The target was a RICIN domain-containing protein from Streptomyces lavendulae.

Target sequence, possibly a single domain of the protein: MKRYAKKLVVLSVALMTIGFAPSTAQAASGQNIQNGNGLCLDSGTYMDQSVSDQACNLGPYQAWGFKNVGTWNGYQVYQLWNGAHGCLDDPSYDAPTTHACNGGDYQHWALIPYGSSFMLENVHFHNGCIYADYSGVGGVRTGFCDYSSKALWHHL

Starting minibinder sequence: SEEEDRENEEAARAMLESLRKQRDGGAKSFSNNGVPLTRAQVEANISRLEARLAELDERKRRR

In silico complex, binder last:
């Protein structure tokens, strides 16, 4: 709920001891994104395996850095760096994974706003969004960019 | 798989038909499965669904 009760400038100072300049307000270095079911996108332990949605925590598996890499169809496009290594990737329109960052469009995600939430559409595929398959914890797949609570994520 | 592609196609066609009816039928407000949308969002989603269907058709021809 309240990950740090306030703007949390004190905790940000502690994180800066890892050598990052203060100008990186931490939004790019790792932020949870939560779906409509209250679960957070989670890379899991290993690259090249499907990502999932899990109970939200502050660990590196759920820390996603958003690096702007341009625009596509009028939307801002991001590469999503994961704290456990690698970049969010969709290899085959089935389920997103993390993969070694390569700058290709399989790793480029258009951010499509809807109110305070957004969908993340893979630039390589058509109508391929990160989709929470509410069948249970861990059910993230490629799904239609339909603005449903399954396709909508927001920053925590 | 071929079964997943068939299910995707059926879902895409149903959603596309619903959105096209709203776009073309003079509606003042738009929605998809209860989610309110603007006309621009409906138009973008129609475009996404058309592109998805074209991809599914191409996959069938490659078989």
């Amino acid at each position: 709920m309240k990950r740090y009760a306030k703007k949390l400038v004190v905790l940000s100072v502690a994180l800066m001891t890892i050598g990052f300049a203060p100008s990186t307000a931490q939004a790019a270095s790792g932020q949870n994104i939560q779906n409509g079911n209250g679960l957070c996108l989670d890379s899991g332990t290993y690259m090249d395996q499907s990502v999932s949605d899990q109970a939200c925590n502050l660990g590196p598996y759920q820390a996603w850095g958003f690096k702007n890499v341009g625009t596509w169809n009028g939307y801002q496009v991001y590469q999503l760096w994961n704290g456990a290594h690698g970049c969010l990737d969709d290899p085959s329109y089935d389920a997103p994974t993390t993969h070694a960052c390569n700058g290709g469009d399989y790793q480029h995600w258009a951010l499509i706003p809807y109110g305070s939430s957004f969908m993340l559409e893979n630039v390589h595929f058509h109508n391929g969004c990160i989709y929470a398959d509410y069948s249970g914890v861990g059910g993230v797949r490629t799904g239609f960019c339909d603005y449903s609570s399954k396709a909508l994520w927001h920053h925590l | 798989s071929e079964e997943e592609d068939r299910e995707n196609e059926e879902a895409a066609r149903a959603m596309l038909e619903s959105l096209r009816k709203q776009r073309d039928g003079g509606a003042k407000s738009f929605s998809n499965n209860g989610v309110p949308l603007t006309r621009a969002q409906v138009e973008a989603n129609i475009s996404r669904l058309e592109a998805r269907l074209a991809e599914l058709d191409e996959r069938k021809r490659r078989r």

All structures and binding outcomes described here were predicted by computation, and none has been measured.

Step 1 made the edit N8Q in helix 1 of the binder, where N8 only grazed target Y93 and F144. The predicted result was a gain in affinity, and the variant became the working design. Q8 rested against target Y93, probably because an extra methylene let the amide side chain reach the ring.

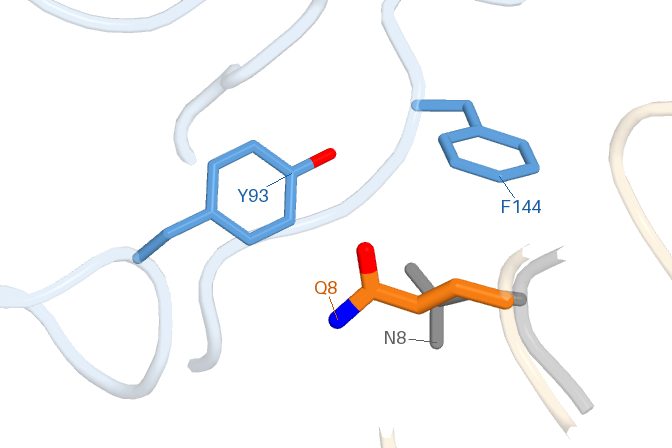
N8Q near target Y93 and F144, with the old side chain in gray, the new one in orange and target residues in blue. These views use one predicted model apiece and draw its polar contacts as dashes; the description keeps to bonds found in a majority of the models.

Step 2 tested Q8L, replacing the glutamine that lay against target Y93. The variant was predicted to perform worse than the working design and was dropped. L8 contacted target F144 instead, and binder L49 lost its own contact with that ring, although binder N45 gained a hydrogen bond to the backbone of target C145. Leucine may have traded one useful contact for another already supplied.

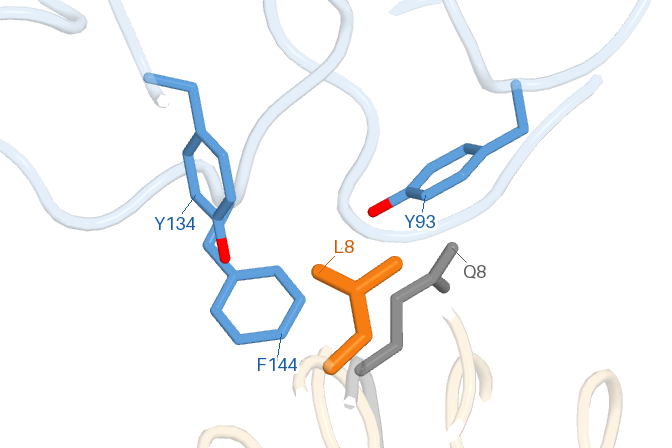
Q8L with target Y93, Y134 and F144.

Step 3 tried Q8Y at the same position beside target Y93. In the model, this variant engaged the target less strongly, so Q8 stayed. Y8 hydrogen-bonded to target Y93 and touched both it and F144. Binder M15 also gained contact with F144, but L49 again lost it, suggesting that a more hydrophobic residue 8 competed for that surface.

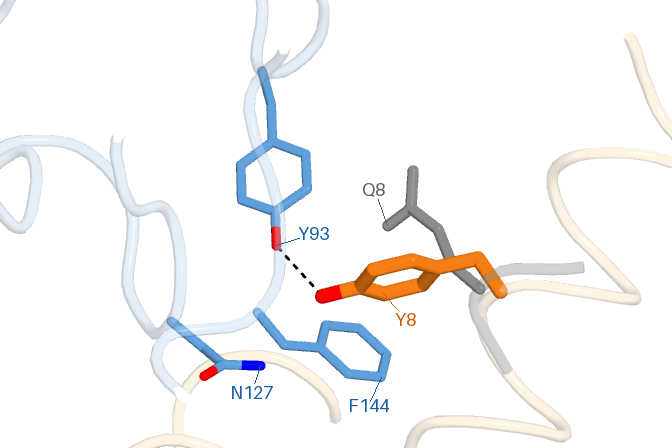
Q8Y with target Y93, N127 and F144.

Step 4 introduced Q41R in helix 2, where the binder's glutamine lay across target Y114 and Y147. The predicted outcome was a steep decline in binding, and the edit was discarded. The complex could not be modelled reliably, so no new contacts could be assigned. A longer, charged side chain may have fitted poorly against these tyrosines.

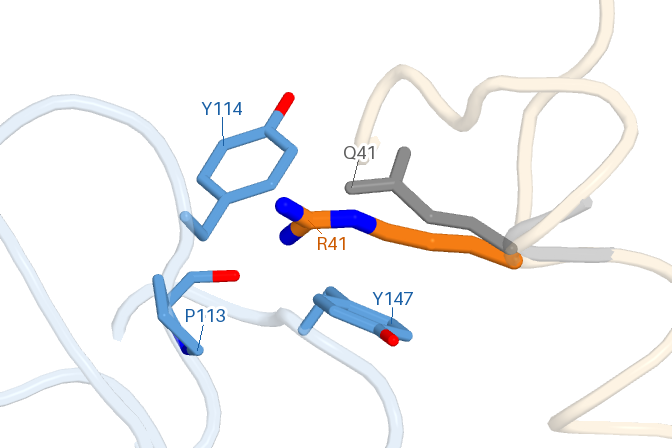
Q41R laid onto the earlier design's pose, with target P113, Y114 and Y147.

Step 5 made P36D in the binder's loop, where the proline's backbone hydrogen-bonded to target Y114. The modelled hold on the target became much looser, and P36 was retained. D36 preserved that bond, but binder N32 lost its bond to the backbone of target D146. Proline's rigidity probably helped to shape the loop for both interactions.

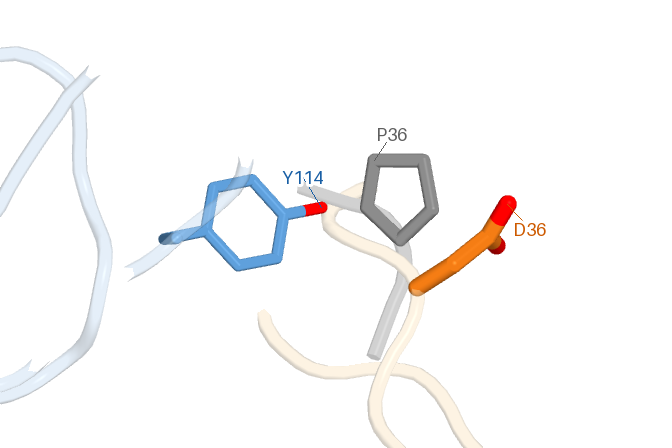
P36D beside target Y114.

Step 6 tested R48G in helix 2. Binder R48 formed a salt bridge with target E121 and also contacted N127 and C145. The variant showed greatly reduced predicted binding and was rejected. G48 merely brushed target N127, and the loss of both the charge pair and the long side chain's packing was the likely cause.

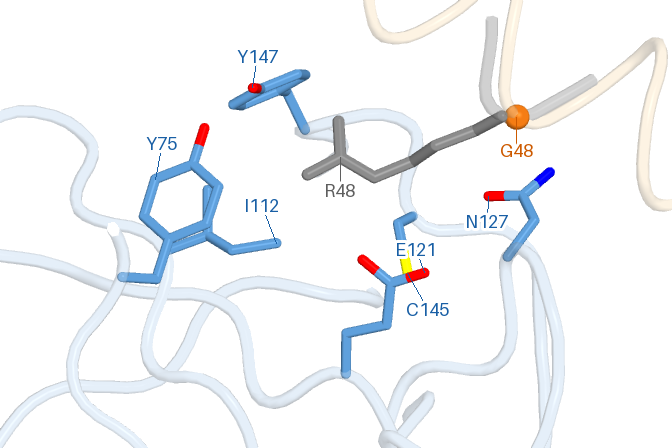
R48G with target Y75, I112, E121, N127, C145 and Y147.

Step 7 combined L37A+Q41R. Binder L37, in the loop, leaned on target Y147, while Q41 touched Y114 and Y147. The calculation indicated a large loss in affinity, and neither edit was kept. No dependable binding arrangement emerged. Because Q41R alone had fared similarly, the effect of shortening L37 could not be separated.

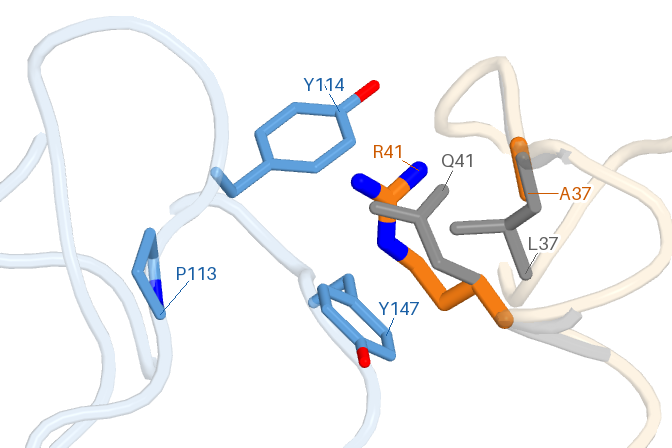
L37A+Q41R laid onto the earlier design's pose, with target P113, Y114 and Y147.

Step 8 made A51G in helix 2, where the binder's methyl group met target H126. The variant was predicted to perform better against the target and became the working design. G51 scarcely reached H126, but binder E55 now contacted target F125 and hydrogen-bonded to the H126 backbone. Binder N45 gained a bond to the target C145 backbone, while N32 lost its bond to D146. Removing the methyl may have let the helix settle closer to this target loop, outweighing glycine's usual cost to helix stability.

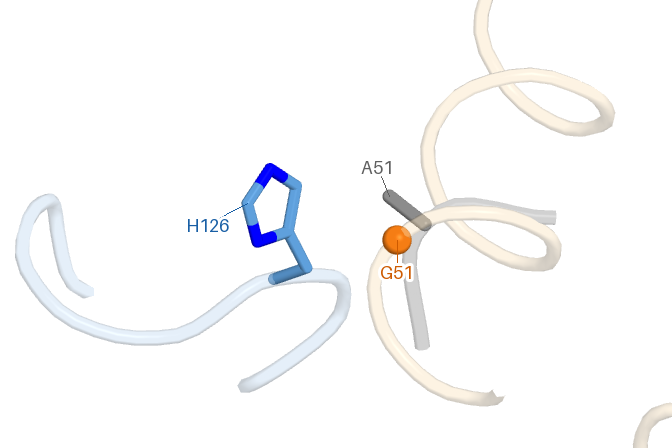
A51G beside target H126.

Step 9 tried R48K, exchanging the arginine that paired with target E121 and touched N127 and C145. The variant was computed to engage the target far less strongly and was set aside. Its placement was too uncertain to read contacts from. Positive charge alone was apparently insufficient, perhaps because lysine lacks arginine's broad, flat group of hydrogen-bond donors.

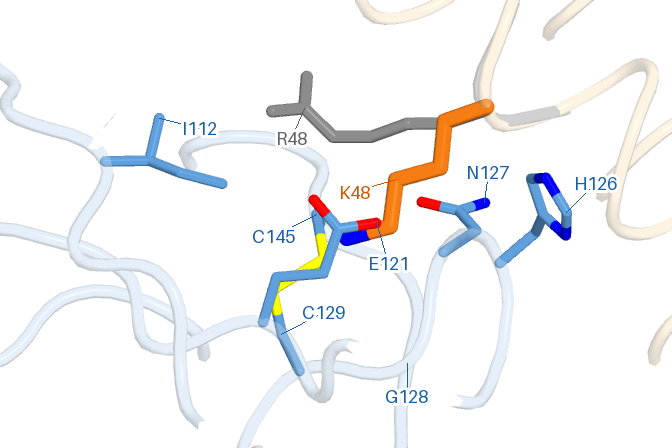
R48K laid onto the earlier design's pose, with target I112, E121, H126, N127, G128, C129 and C145.

Step 10 introduced A44W+N45M in helix 2. Binder A44 had no consistent target contact, whereas N45 touched target Y147 and hydrogen-bonded to the C145 backbone. The predicted outcome was an improvement in binding, and both edits entered the working design. W44 spread over target W72, N73, Y75 and I112, and M45 lay along D146 and Y147. Binder R48 exchanged its packing against target E121 and C145 for contact with W72 while keeping the salt bridge. Binder M15 gained contact with target F144, and N32 recovered its bond to D146. Covering more nonpolar surface plausibly helped, but neither edit was tested alone.

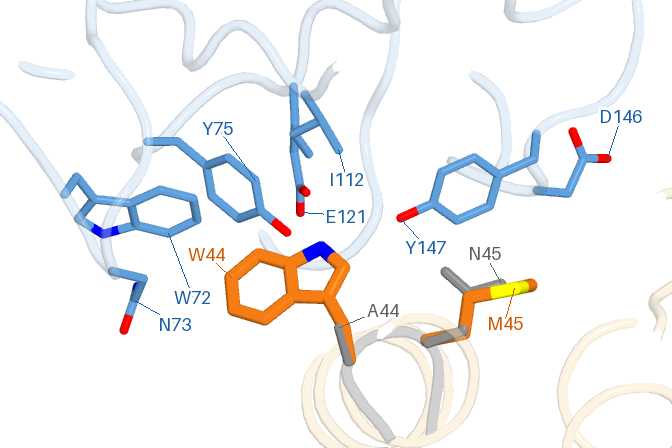
A44W+N45M with target W72, N73, Y75, I112, E121, D146 and Y147.

Step 11 paired Q8F+R48K. Binder Q8 by then touched target Y93 and F144. R48 contacted target W72, H126 and N127, formed the E121 salt bridge and hydrogen-bonded to the F125 backbone. The predicted grip on the target was much looser, and the pair was discarded. F8 retained only the F144 contact. K48 kept the salt bridge but lost target W72, H126 and the backbone bond, while binder W44 moved from W72 and N73 toward M119. Either edit could have contributed, although step 9 suggested that lysine was enough to do harm.

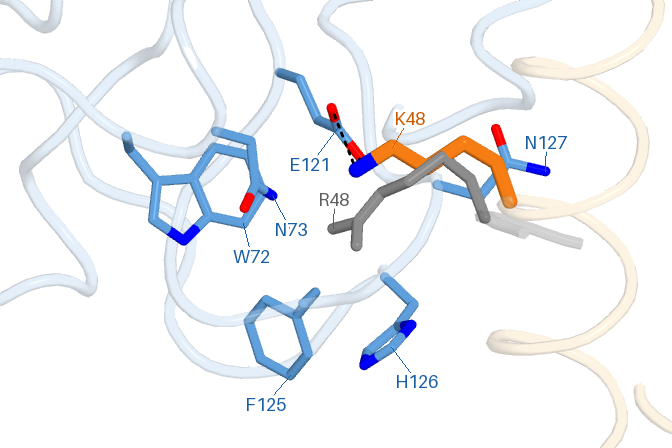
The R48K edit of this pair, with target W72, N73, E121, F125, H126 and N127.

Step 12 made M15K in helix 1, where the methionine rested on target F144 and D146. The variant showed sharply reduced binding in the prediction and was not kept. The binder shifted, leaving K15 only marginally near target D146 and Y147. Binder Q8 lost target Y93, and R48 and E55 lost their interactions with F125. The nearby aspartate yielded no salt bridge, and nonpolar cover for F144 seemed more valuable than a complementary charge.

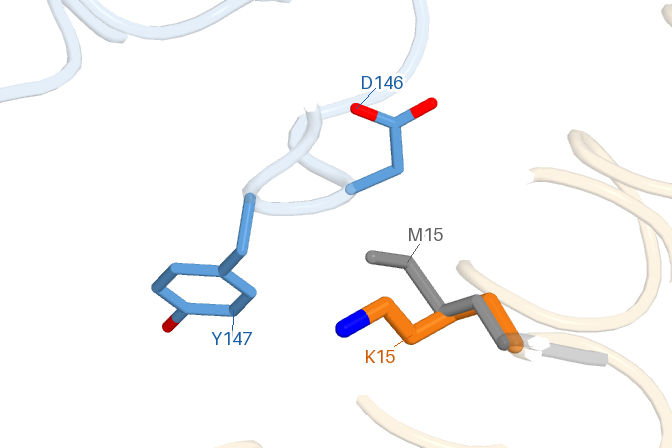
M15K with the old binder laid onto the new pose, showing target D146 and Y147.

Step 13 tested E55W in helix 2. The binder's glutamate touched target F125 and H126 and hydrogen-bonded to both the backbone and side chain of H126. The computed effect was a loss in affinity, so E55 remained. W55 touched H126 without those bonds, and binder R48 lost its hold on target F125 and H126, although R52 gained contact with N127. The indole probably could not replace the carboxylate as a hydrogen-bond acceptor.

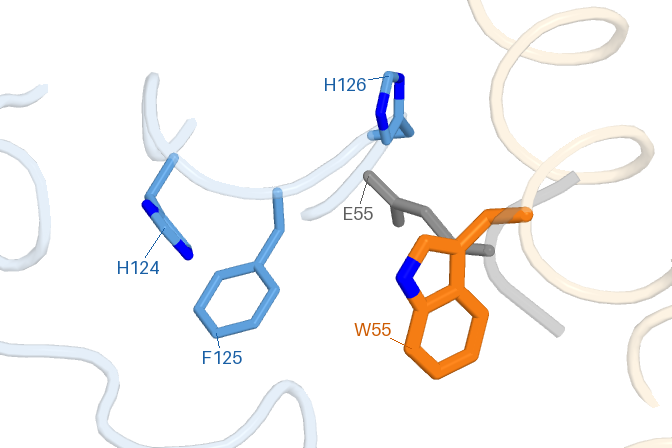
E55W with target H124, F125 and H126.

Step 14 introduced V35E in the binder's loop, where valine sat against target Y114 and Y147. The variant was predicted to perform far worse than the working design and was dropped. E35 hydrogen-bonded to target Y114 but gave up Y147, and binder R48 and E55 again lost their interactions with target F125. The new polar bond apparently did not compensate for nonpolar contact with both rings.

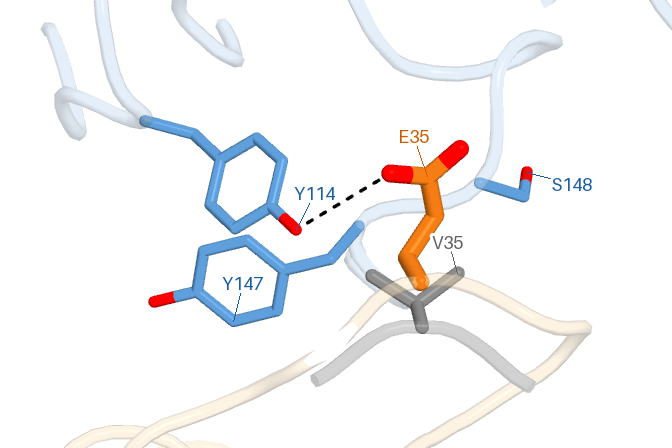
V35E with target Y114, Y147 and S148.

Step 15 made L37F at the binder's loop leucine that abutted target Y147. The variant was expected to engage the target much less strongly, and L37 was retained. Modelling gave no trustworthy complex. Since both residues are hydrophobic, the larger, rigid ring may simply have been the wrong shape for the space.

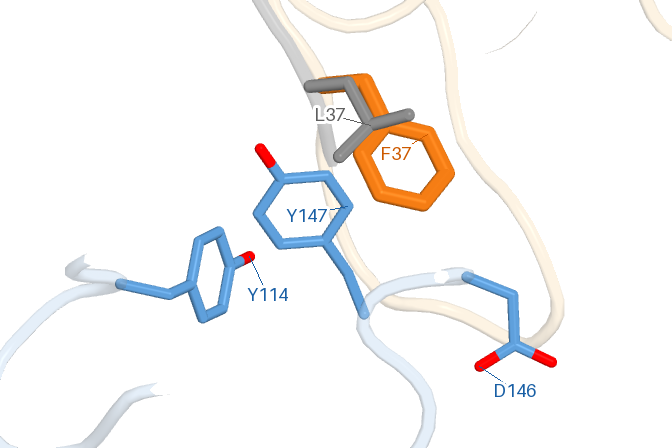
L37F with target Y114, D146 and Y147.

Step 16 tried A12W in helix 1, where alanine lay directly against target F144. The predicted outcome was a severe decline in binding, and the edit was rejected. The binder's position was left unresolved. A site close enough for a methyl group to touch the target probably had no room for an indole.

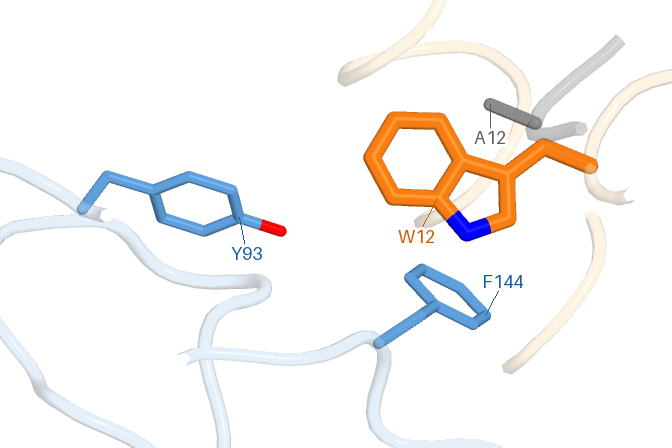
A12W with target Y93 and F144.

Step 17 tested V35R, again replacing the binder valine that contacted target Y114 and Y147. The modelled hold was far looser, and V35 stayed. No credible docking was obtained. Together with V35E, this suggested that a long, charged side chain of either sign suited the position poorly.

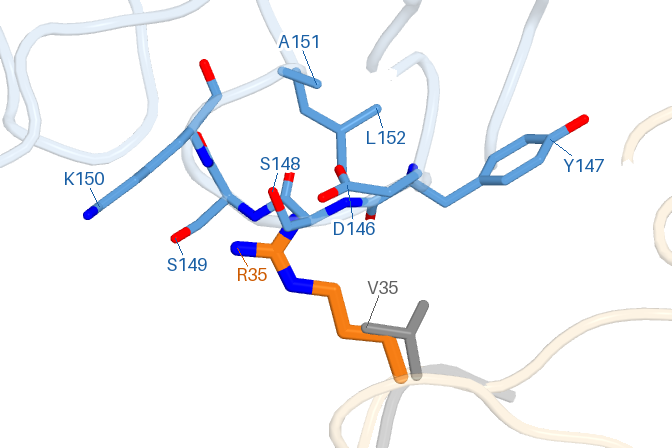
V35R laid onto the earlier design's pose, with target D146, Y147, S148, S149, K150, A151 and L152.

The best design overall was the one from step 10, carrying N8Q+A44W+N45M+A51G. It was predicted to bind far better than the starting design, and its interface was modelled with confidence.

Final sequence: SEEEDREQEEAARAMLESLRKQRDGGAKSFSNNGVPLTRAQVEWMISRLEGRLAELDERKRRR

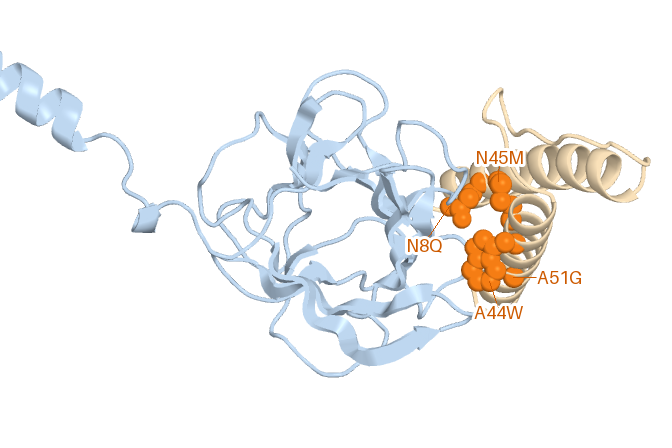
The whole final complex, with the target in pale blue, the binder in pale orange and side chains that differ from the start as orange spheres.

For this target, the predictions favored closely fitted cover of its aromatic residues, combined with a few specific polar interactions. Around target F144 and Y93, they favored a small residue at binder position 12, nonpolar methionine at 15 and glutamine at 8, with A11 and L49 also contacting F144. Around target Y114 and Y147, they favored compact aliphatic V35 and L37, a rigid P36 and neutral Q41. Binder W44 and M45 were favored as a pair, with the tryptophan covering the patch formed by target W72, N73, Y75 and I112.

At target E121 and the F125 to N127 loop, the predictions favored arginine at binder position 48, glycine at 51 and a hydrogen-bond acceptor such as glutamate at 55. They argued against charged replacements at binder positions 15, 35, 36 and 41, bulky rings at 12, 37 and 55, hydrophobic replacements at 8, and even the conservative exchange of R48 for lysine.